The target is an immunoglobulin V-set domain-containing protein from Amniota.

Target sequence: MYELVCFPTLGLYTVNAVYGDTITMPCRLEVPDGLMFGKWKYEMPNGSPVFIAFRSSTKKNVQYDDVPEYKDRLSLSENYTLSIKNARISDEKRFVCMLVTEDDVFEEPTIVKVFSK

Starting nanobody, numbered sequentially along the chain: QVQLQESGGGLVQAGGSLRLSCAASGRTDSIKYMGWFRQAPGKEREFVATILLKIGYEYYTDSVKGRFTISRDNAKNTVYLQMNSLKPDDTAVYYCAASTVGSGSFVDEDDYDYWGQGTQVTVSS

This is the structural model for those sequences.
Amino acid sequence: MYELVCFPTLGLYTVNAVYGDTITMPCRLEVPDGLMFGKWKYEMPNGSPVFIAFRSSTKKNVQYDDVPEYKDRLSLSENYTLSIKNARISDEKRFVCMLVTEDDVFEEPTIVKVFSK
Amino acid sequence: QVQLQESGGGLVQAGGSLRLSCAASGRTDSIKYMGWFRQAPGKEREFVATILLKIGYEYYTDSVKGRFTISRDNAKNTVYLQMNSLKPDDTAVYYCAASTVGSGSFVDEDDYDYWGQGTQVTVSS
């Protein structure tokens, strides 16, 4: 049974990764009509967001925020799957996929667990 | 059609602040997002910030995060760029831009179909 902090009535999606491997987090949201862009963030323990990756709906532009912990480790796919190379214990965070339209913001959390070999 | 008019540029010492305004007129109900680009002498025009007018979502280039704030007043069809902690590197002509298409990356000039004339911002050391 998992300890869940934000959605106690819903099961949380967890991605299990082995230390040193690539963490792969699909964005499980259905792509809404009128999508403008998608982003990923993680949540600090105090609830504050740290944004780490952006991709426009046109796929022309992928940008990674200047977060030293994740420098050169991120890849954001055309379907908004986030990959983090070289998994570390410090990657055990609550990551959130965001898809944004003119009218709405849709969010889906993913919990990362990192295991030793 | 849409017309954009910038104001608020000027000369300021490093560490100072300026507030730019961009007033939209014409068919303003068709605008989905508005933003700011800037062009320093001899450089390509670069993205600064954008705001989605309906939901108020703000997006910034990394070099201005924490120093610049974009905001909107939908009743006046105006967006603002509050520029704090200004540096000499912020010296540029600042352009207001608007998109009526509603798609794209927000950071690409080609996503914006209406442009203002630009306002000069000069930051002295």

All structures and binding effects here are predictions from computer-built interfaces, not measurements.

The first mutant combines Y to N at position 59 in CDR2 with G to W at 104 and F to L at 106 in CDR3. The modelled interaction is essentially unchanged, so the starting design remains the incumbent. N59 hydrogen-bonds to target K39, giving up the tyrosine's contacts with F54 and Q63. W104 rests on target M36 and makes a backbone hydrogen bond with S56, while L106 keeps target F37 but loses F54. These exchanges may cancel out.

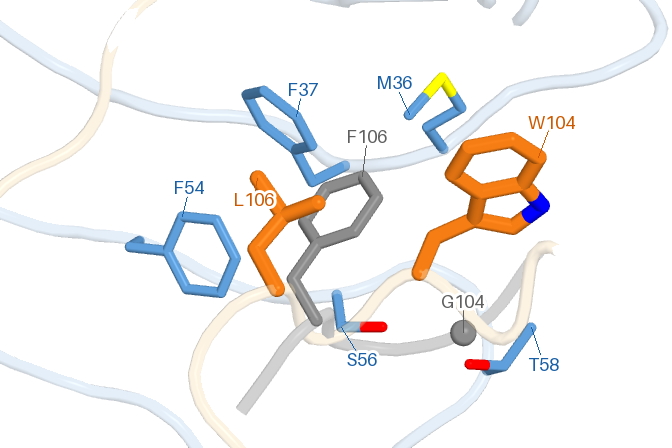
G to W at 104 and F to L at 106 near target M36, F37 and F54, with old side chains gray, new ones orange and target residues blue. The close-ups each come from a single predicted structure, whose polar contacts are dashed; some don't hold up in repeat predictions, and the text doesn't count them.

Next come three CDR3 replacements: G to N at position 104, S to I at 105 and F to S at 106. This mutant is expected to be a weaker binder and is dropped. Previously, G104 and S105 only brushed the target, while F106 lay against its F37 and F54. The mutant has no reliable modelled placement, so contacts cannot identify the cause.

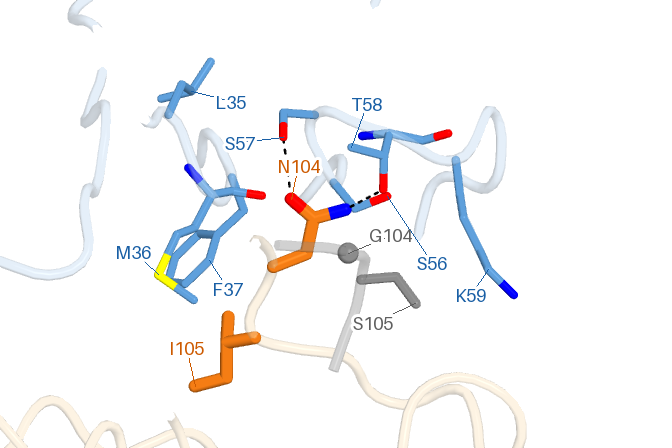
G to N at 104 and S to I at 105, with target M36, F37 and S56 to K59.

Y to M at position 59 gives a predicted gain and becomes the incumbent. The tyrosine's contact with target F54 and hydrogen bond to Q63 give way to methionine lying against F37, and binder S105 now meets target K59. A flexible, nonpolar side chain may fit this aromatic patch better than a rigid ring.

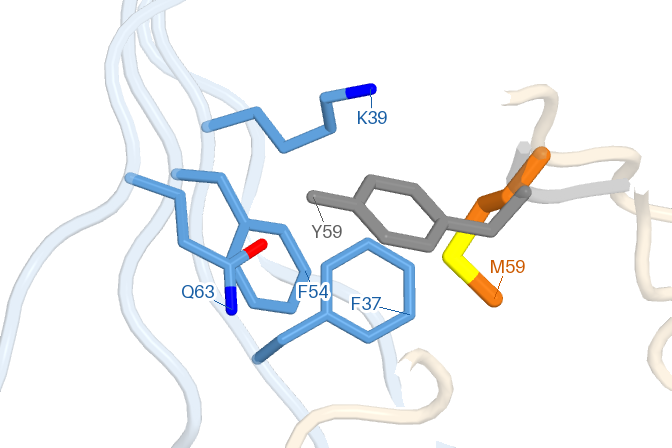
Y to M at 59 among target F37, K39, F54 and Q63.

With K to R at position 32 in CDR1, S to G at 105 and V to N at 107, the modelled interaction gets stronger, and all three are carried forward. R32 preserves the salt bridge to target E102, and G105 gives up the serine's close contact with target K59. N107 hydrogen-bonds to target Q63, which valine only grazed. That amide pairing is a plausible contributor, but no replacement is tested alone.

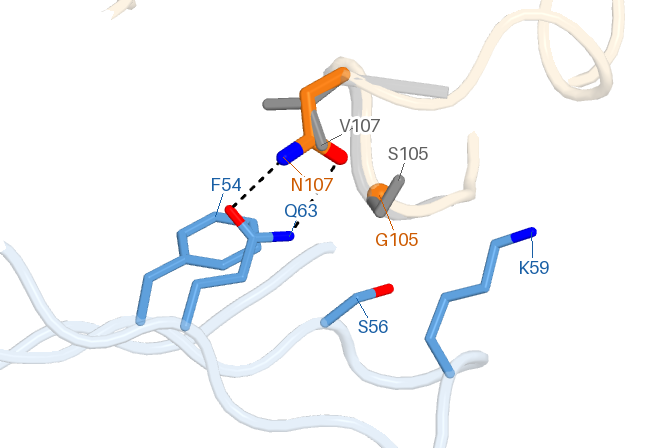
S to G at 105 and V to N at 107 beside target F54, S56, K59 and Q63.

S to D at position 103 in CDR3 brings a predicted loss and is discarded. Serine sat at the fringe of target M36 and T58, whereas aspartate presses against T58. The closer contact comes without a salt bridge, so the charge may be costly to accommodate.

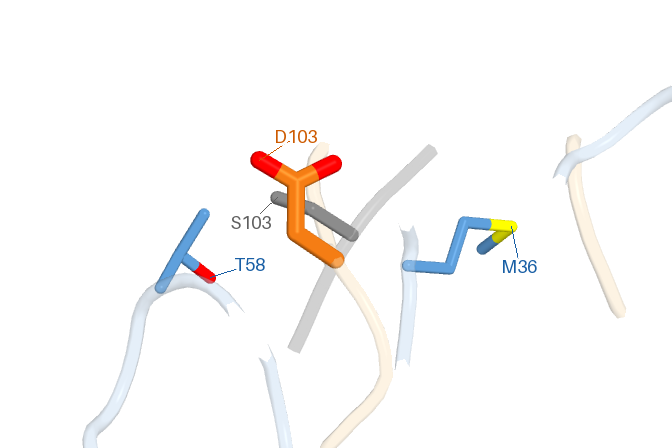
S to D at 103 near target M36 and T58.

The mutant with F to T at position 106 is expected to be a stronger binder and takes over as incumbent. The ring lay against target M36, F37 and F54, while threonine only skims the first two. Meanwhile, binder Y57 regains a hydrogen bond to target K39 and N107 settles against F54, although the binder's K54 loses contact with E102 and its D111 loses a salt bridge to K59. Removing the ring may let neighbouring residues seat better.

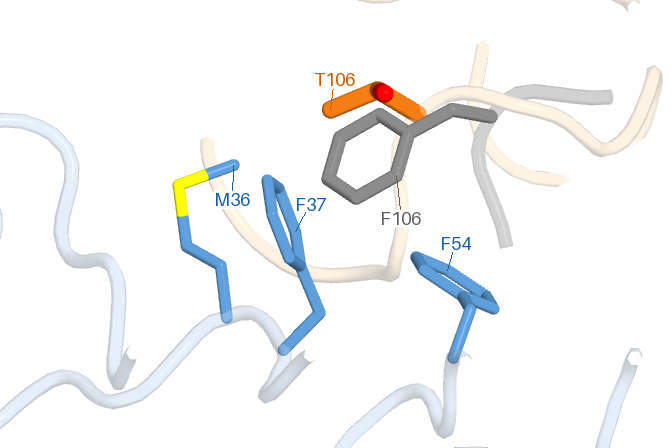
F to T at 106 facing target M36, F37 and F54.

Changing G to P at position 102 in CDR3 makes the modelled interaction stronger, and this mutant becomes the incumbent. Glycine hardly reached target M36; proline sits against target E102, and the binder's framework D62 now touches target D66. Besides adding contact, proline restricts the backbone and may steady the loop.

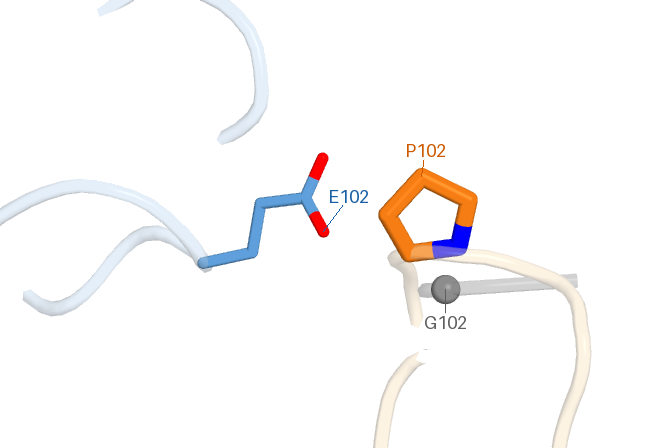
G to P at 102 next to target E102.

The next mutant carries R to L at position 32, L to H at 52 in CDR2 and G to L at 105. It shows a large predicted loss and is set aside. No dependable bound arrangement emerges. In the incumbent, R32 pairs with target E102, L52 leans on M36 and G105 makes a backbone hydrogen bond with S56. Removing the charge, making a greasy contact polar or crowding the loop could each be responsible.

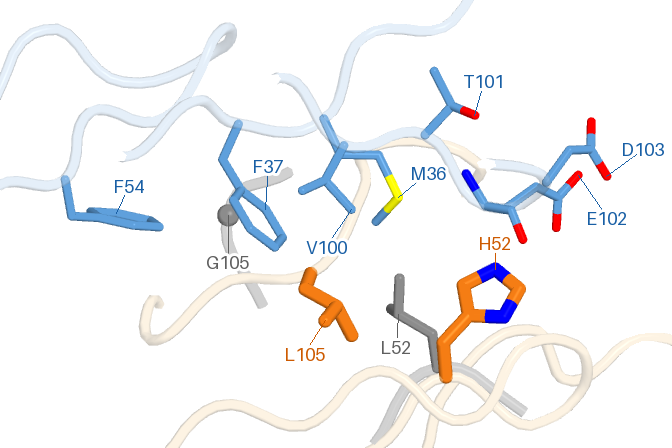
G to L at 105 and L to H at 52, overlaid on the earlier pose with target M36, F37, F54 and V100 to D103.

Combining Y to W at position 57 in CDR2, G to E at 104 and D to E at 111 in CDR3 makes the modelled interaction much weaker, so the incumbent stays. W57 spreads over target F37, K39, F51, M98 and V105 but lacks the tyrosine's hydrogen bond to K39. E104 adds a hydrogen bond to target T58 and a salt bridge to K59, while E111 makes no lasting contact. Binder Y33, I55 and M59 lose their contacts with target M36, E102 and K39 respectively, suggesting that the added bulk unsettles the existing fit.

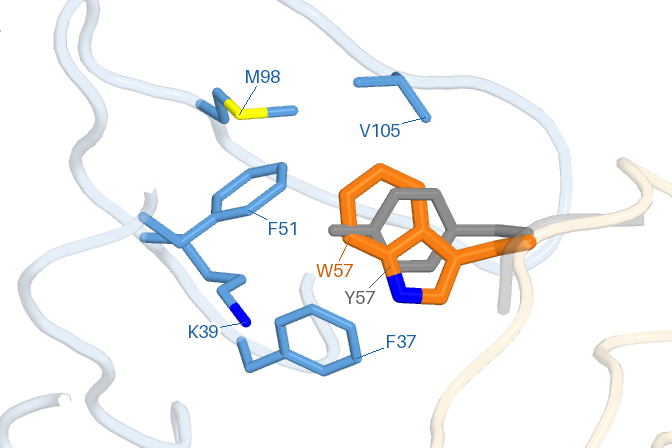
Y to W at 57 among target F37, K39, F51, M98 and V105.

Y to K at position 57 is expected to make a much weaker binder and is not kept. Tyrosine lay against target F37 and M98 and hydrogen-bonded to K39. Lysine does neither, and binder M59 also loses touch with K39. A positive charge probably suits neither the nonpolar surroundings nor the nearby target lysine.

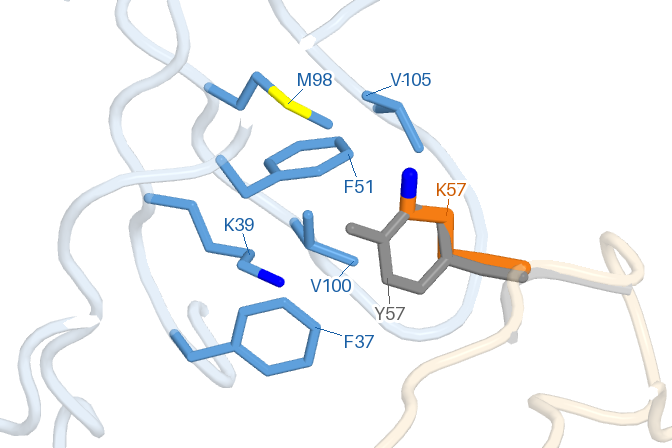
Y to K at 57 with target F37, K39, F51, M98, V100 and V105.

I to T at position 55 in CDR2, N to Y at 107 and D to L at 110 in CDR3 together produce a large predicted loss, leaving the incumbent in place. I55 spanned target E102 to D104, but threonine reaches only D103. Y107 touches target F54 and Q63 without the asparagine's hydrogen bond, and position 110, already marginal, drifts out of steady contact. Binder Y57 and M59 also lose their links to target K39. The blame cannot be assigned to one replacement.

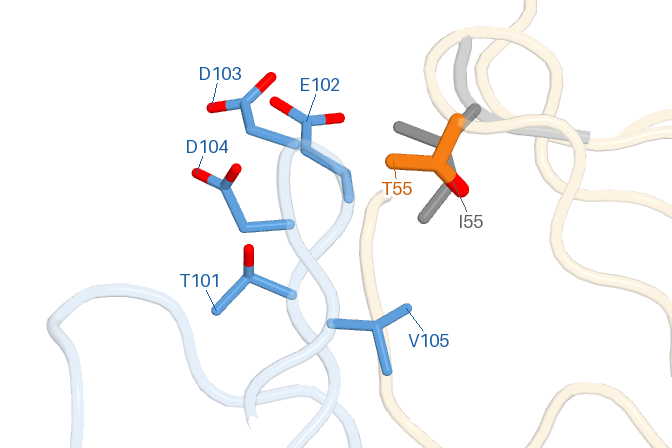
I to T at 55 beside target T101 to V105.

S to A at position 103 leaves the predicted binding about level, and the incumbent keeps its serine. Both residues only brush target M36, so the hydroxyl appears dispensable.

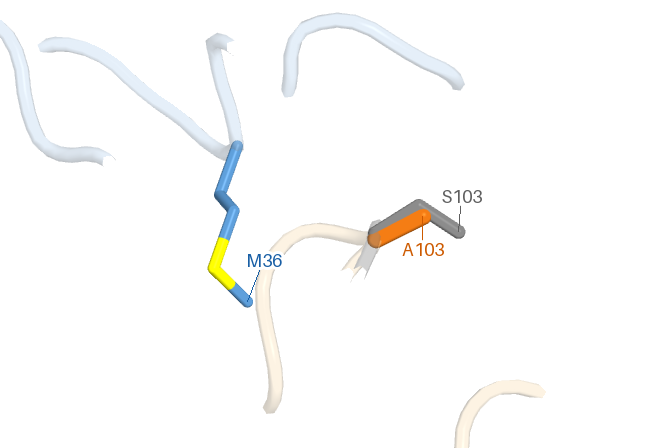
S to A at 103 near target M36.

With G to F at position 104, the modelled interaction gets much weaker, and the replacement is rejected. Where glycine made only glancing contact, the ring lies against target M36, F37 and F54, with backbone hydrogen bonds to S56 and T58. Binder D111 also gains a salt bridge to target K59. However, binder Y57 loses its hydrogen bond to K39, G105 loses its bond to S56, and P102 leaves E102. Tryptophan here was tolerated alongside other replacements in the starting design, so the cost of bulk may depend on the surrounding loop.

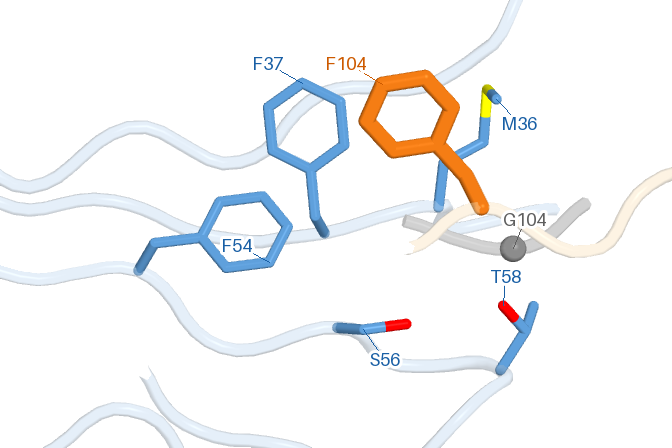
G to F at 104 among target M36, F37, F54, S56 and T58.

S to G at position 103 is a predicted loss and is not adopted. The faint contact with target M36 persists, but binder Y57 and M59 lose their links to K39, and P102 parts from target E102. Since alanine is tolerated, the extra backbone freedom of glycine may be what loosens the fit.

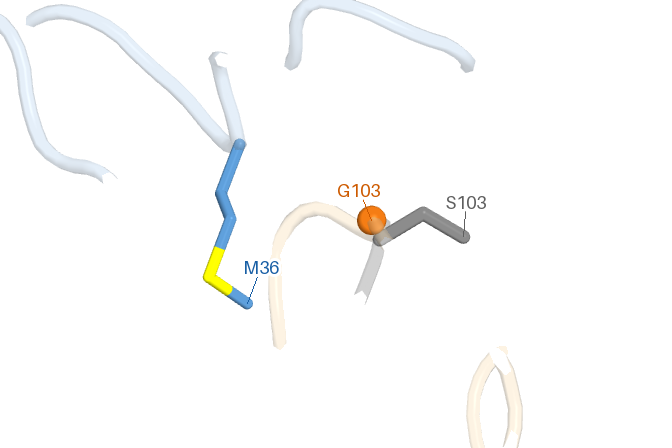
S to G at 103 beside target M36.

The mutant with L to Q at position 52 is expected to be a much weaker binder, and the incumbent stands. Leucine rested on target M36, whereas with glutamine the complex has no trustworthy placement. Together with the earlier histidine-bearing mutant, this suggests that M36 needs a nonpolar partner here.

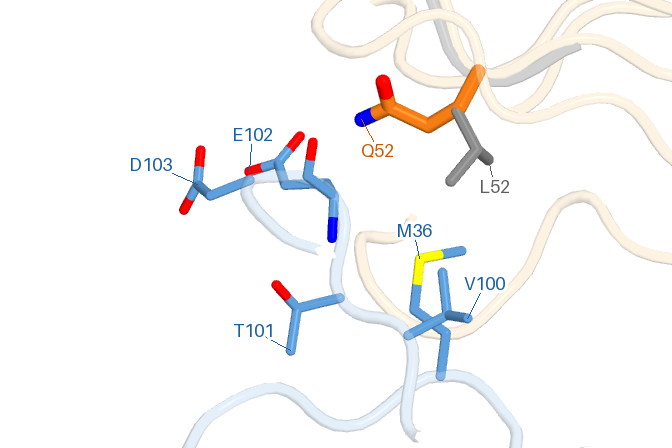
L to Q at 52, overlaid on the earlier pose with target M36 and V100 to D103.

The best design is the mutant that introduced P102, carrying R32, M59, P102, G105, T106 and N107. It is expected to be a much stronger binder than the start, and its interface is modelled with confidence.

Final sequence: QVQLQESGGGLVQAGGSLRLSCAASGRTDSIRYMGWFRQAPGKEREFVATILLKIGYEMYTDSVKGRFTISRDNAKNTVYLQMNSLKPDDTAVYYCAASTVPSGGTNDEDDYDYWGQGTQVTVSS

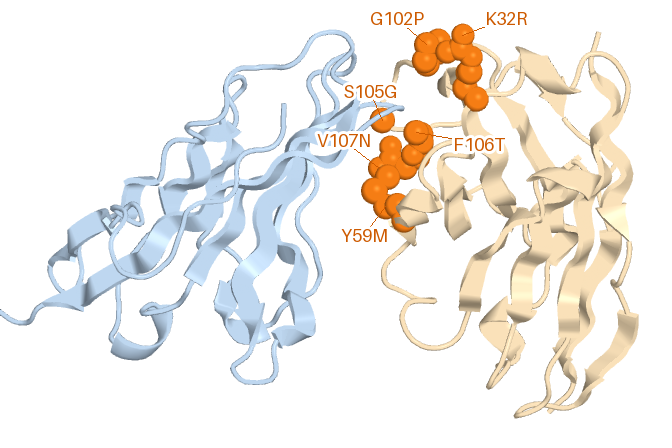
The final complex, with the target pale blue, the binder pale orange and side chains that differ from the start as orange spheres.

The predictions favor nonpolar cover for target M36, F37, F54 and M98, supplied by binder Y33, L52, Y57 and M59. Single replacements support leucine at 52, methionine at 59 and tyrosine at 57, whose hydrogen bond to target K39 disappears in several weaker mutants. Along the target's acidic E102 to D104 loop, the best model places positive side chains at 32 and 54, with I55 and P102 resting alongside. Binder K65 also pairs with target D65, though neither it nor K54 is varied.

In CDR3, the predictions favor proline at 102, serine or alanine at 103, glycine at 104 and threonine at 106. G105 and N107, introduced together, supply hydrogen bonds to target S56 and Q63. They argue against polar residues at 52, lysine at 57, aspartate or glycine at 103, and phenylalanine at 104 or 106. Extra contacts on this target appear to be a poor trade when they displace the existing CDR2 and CDR3 fit.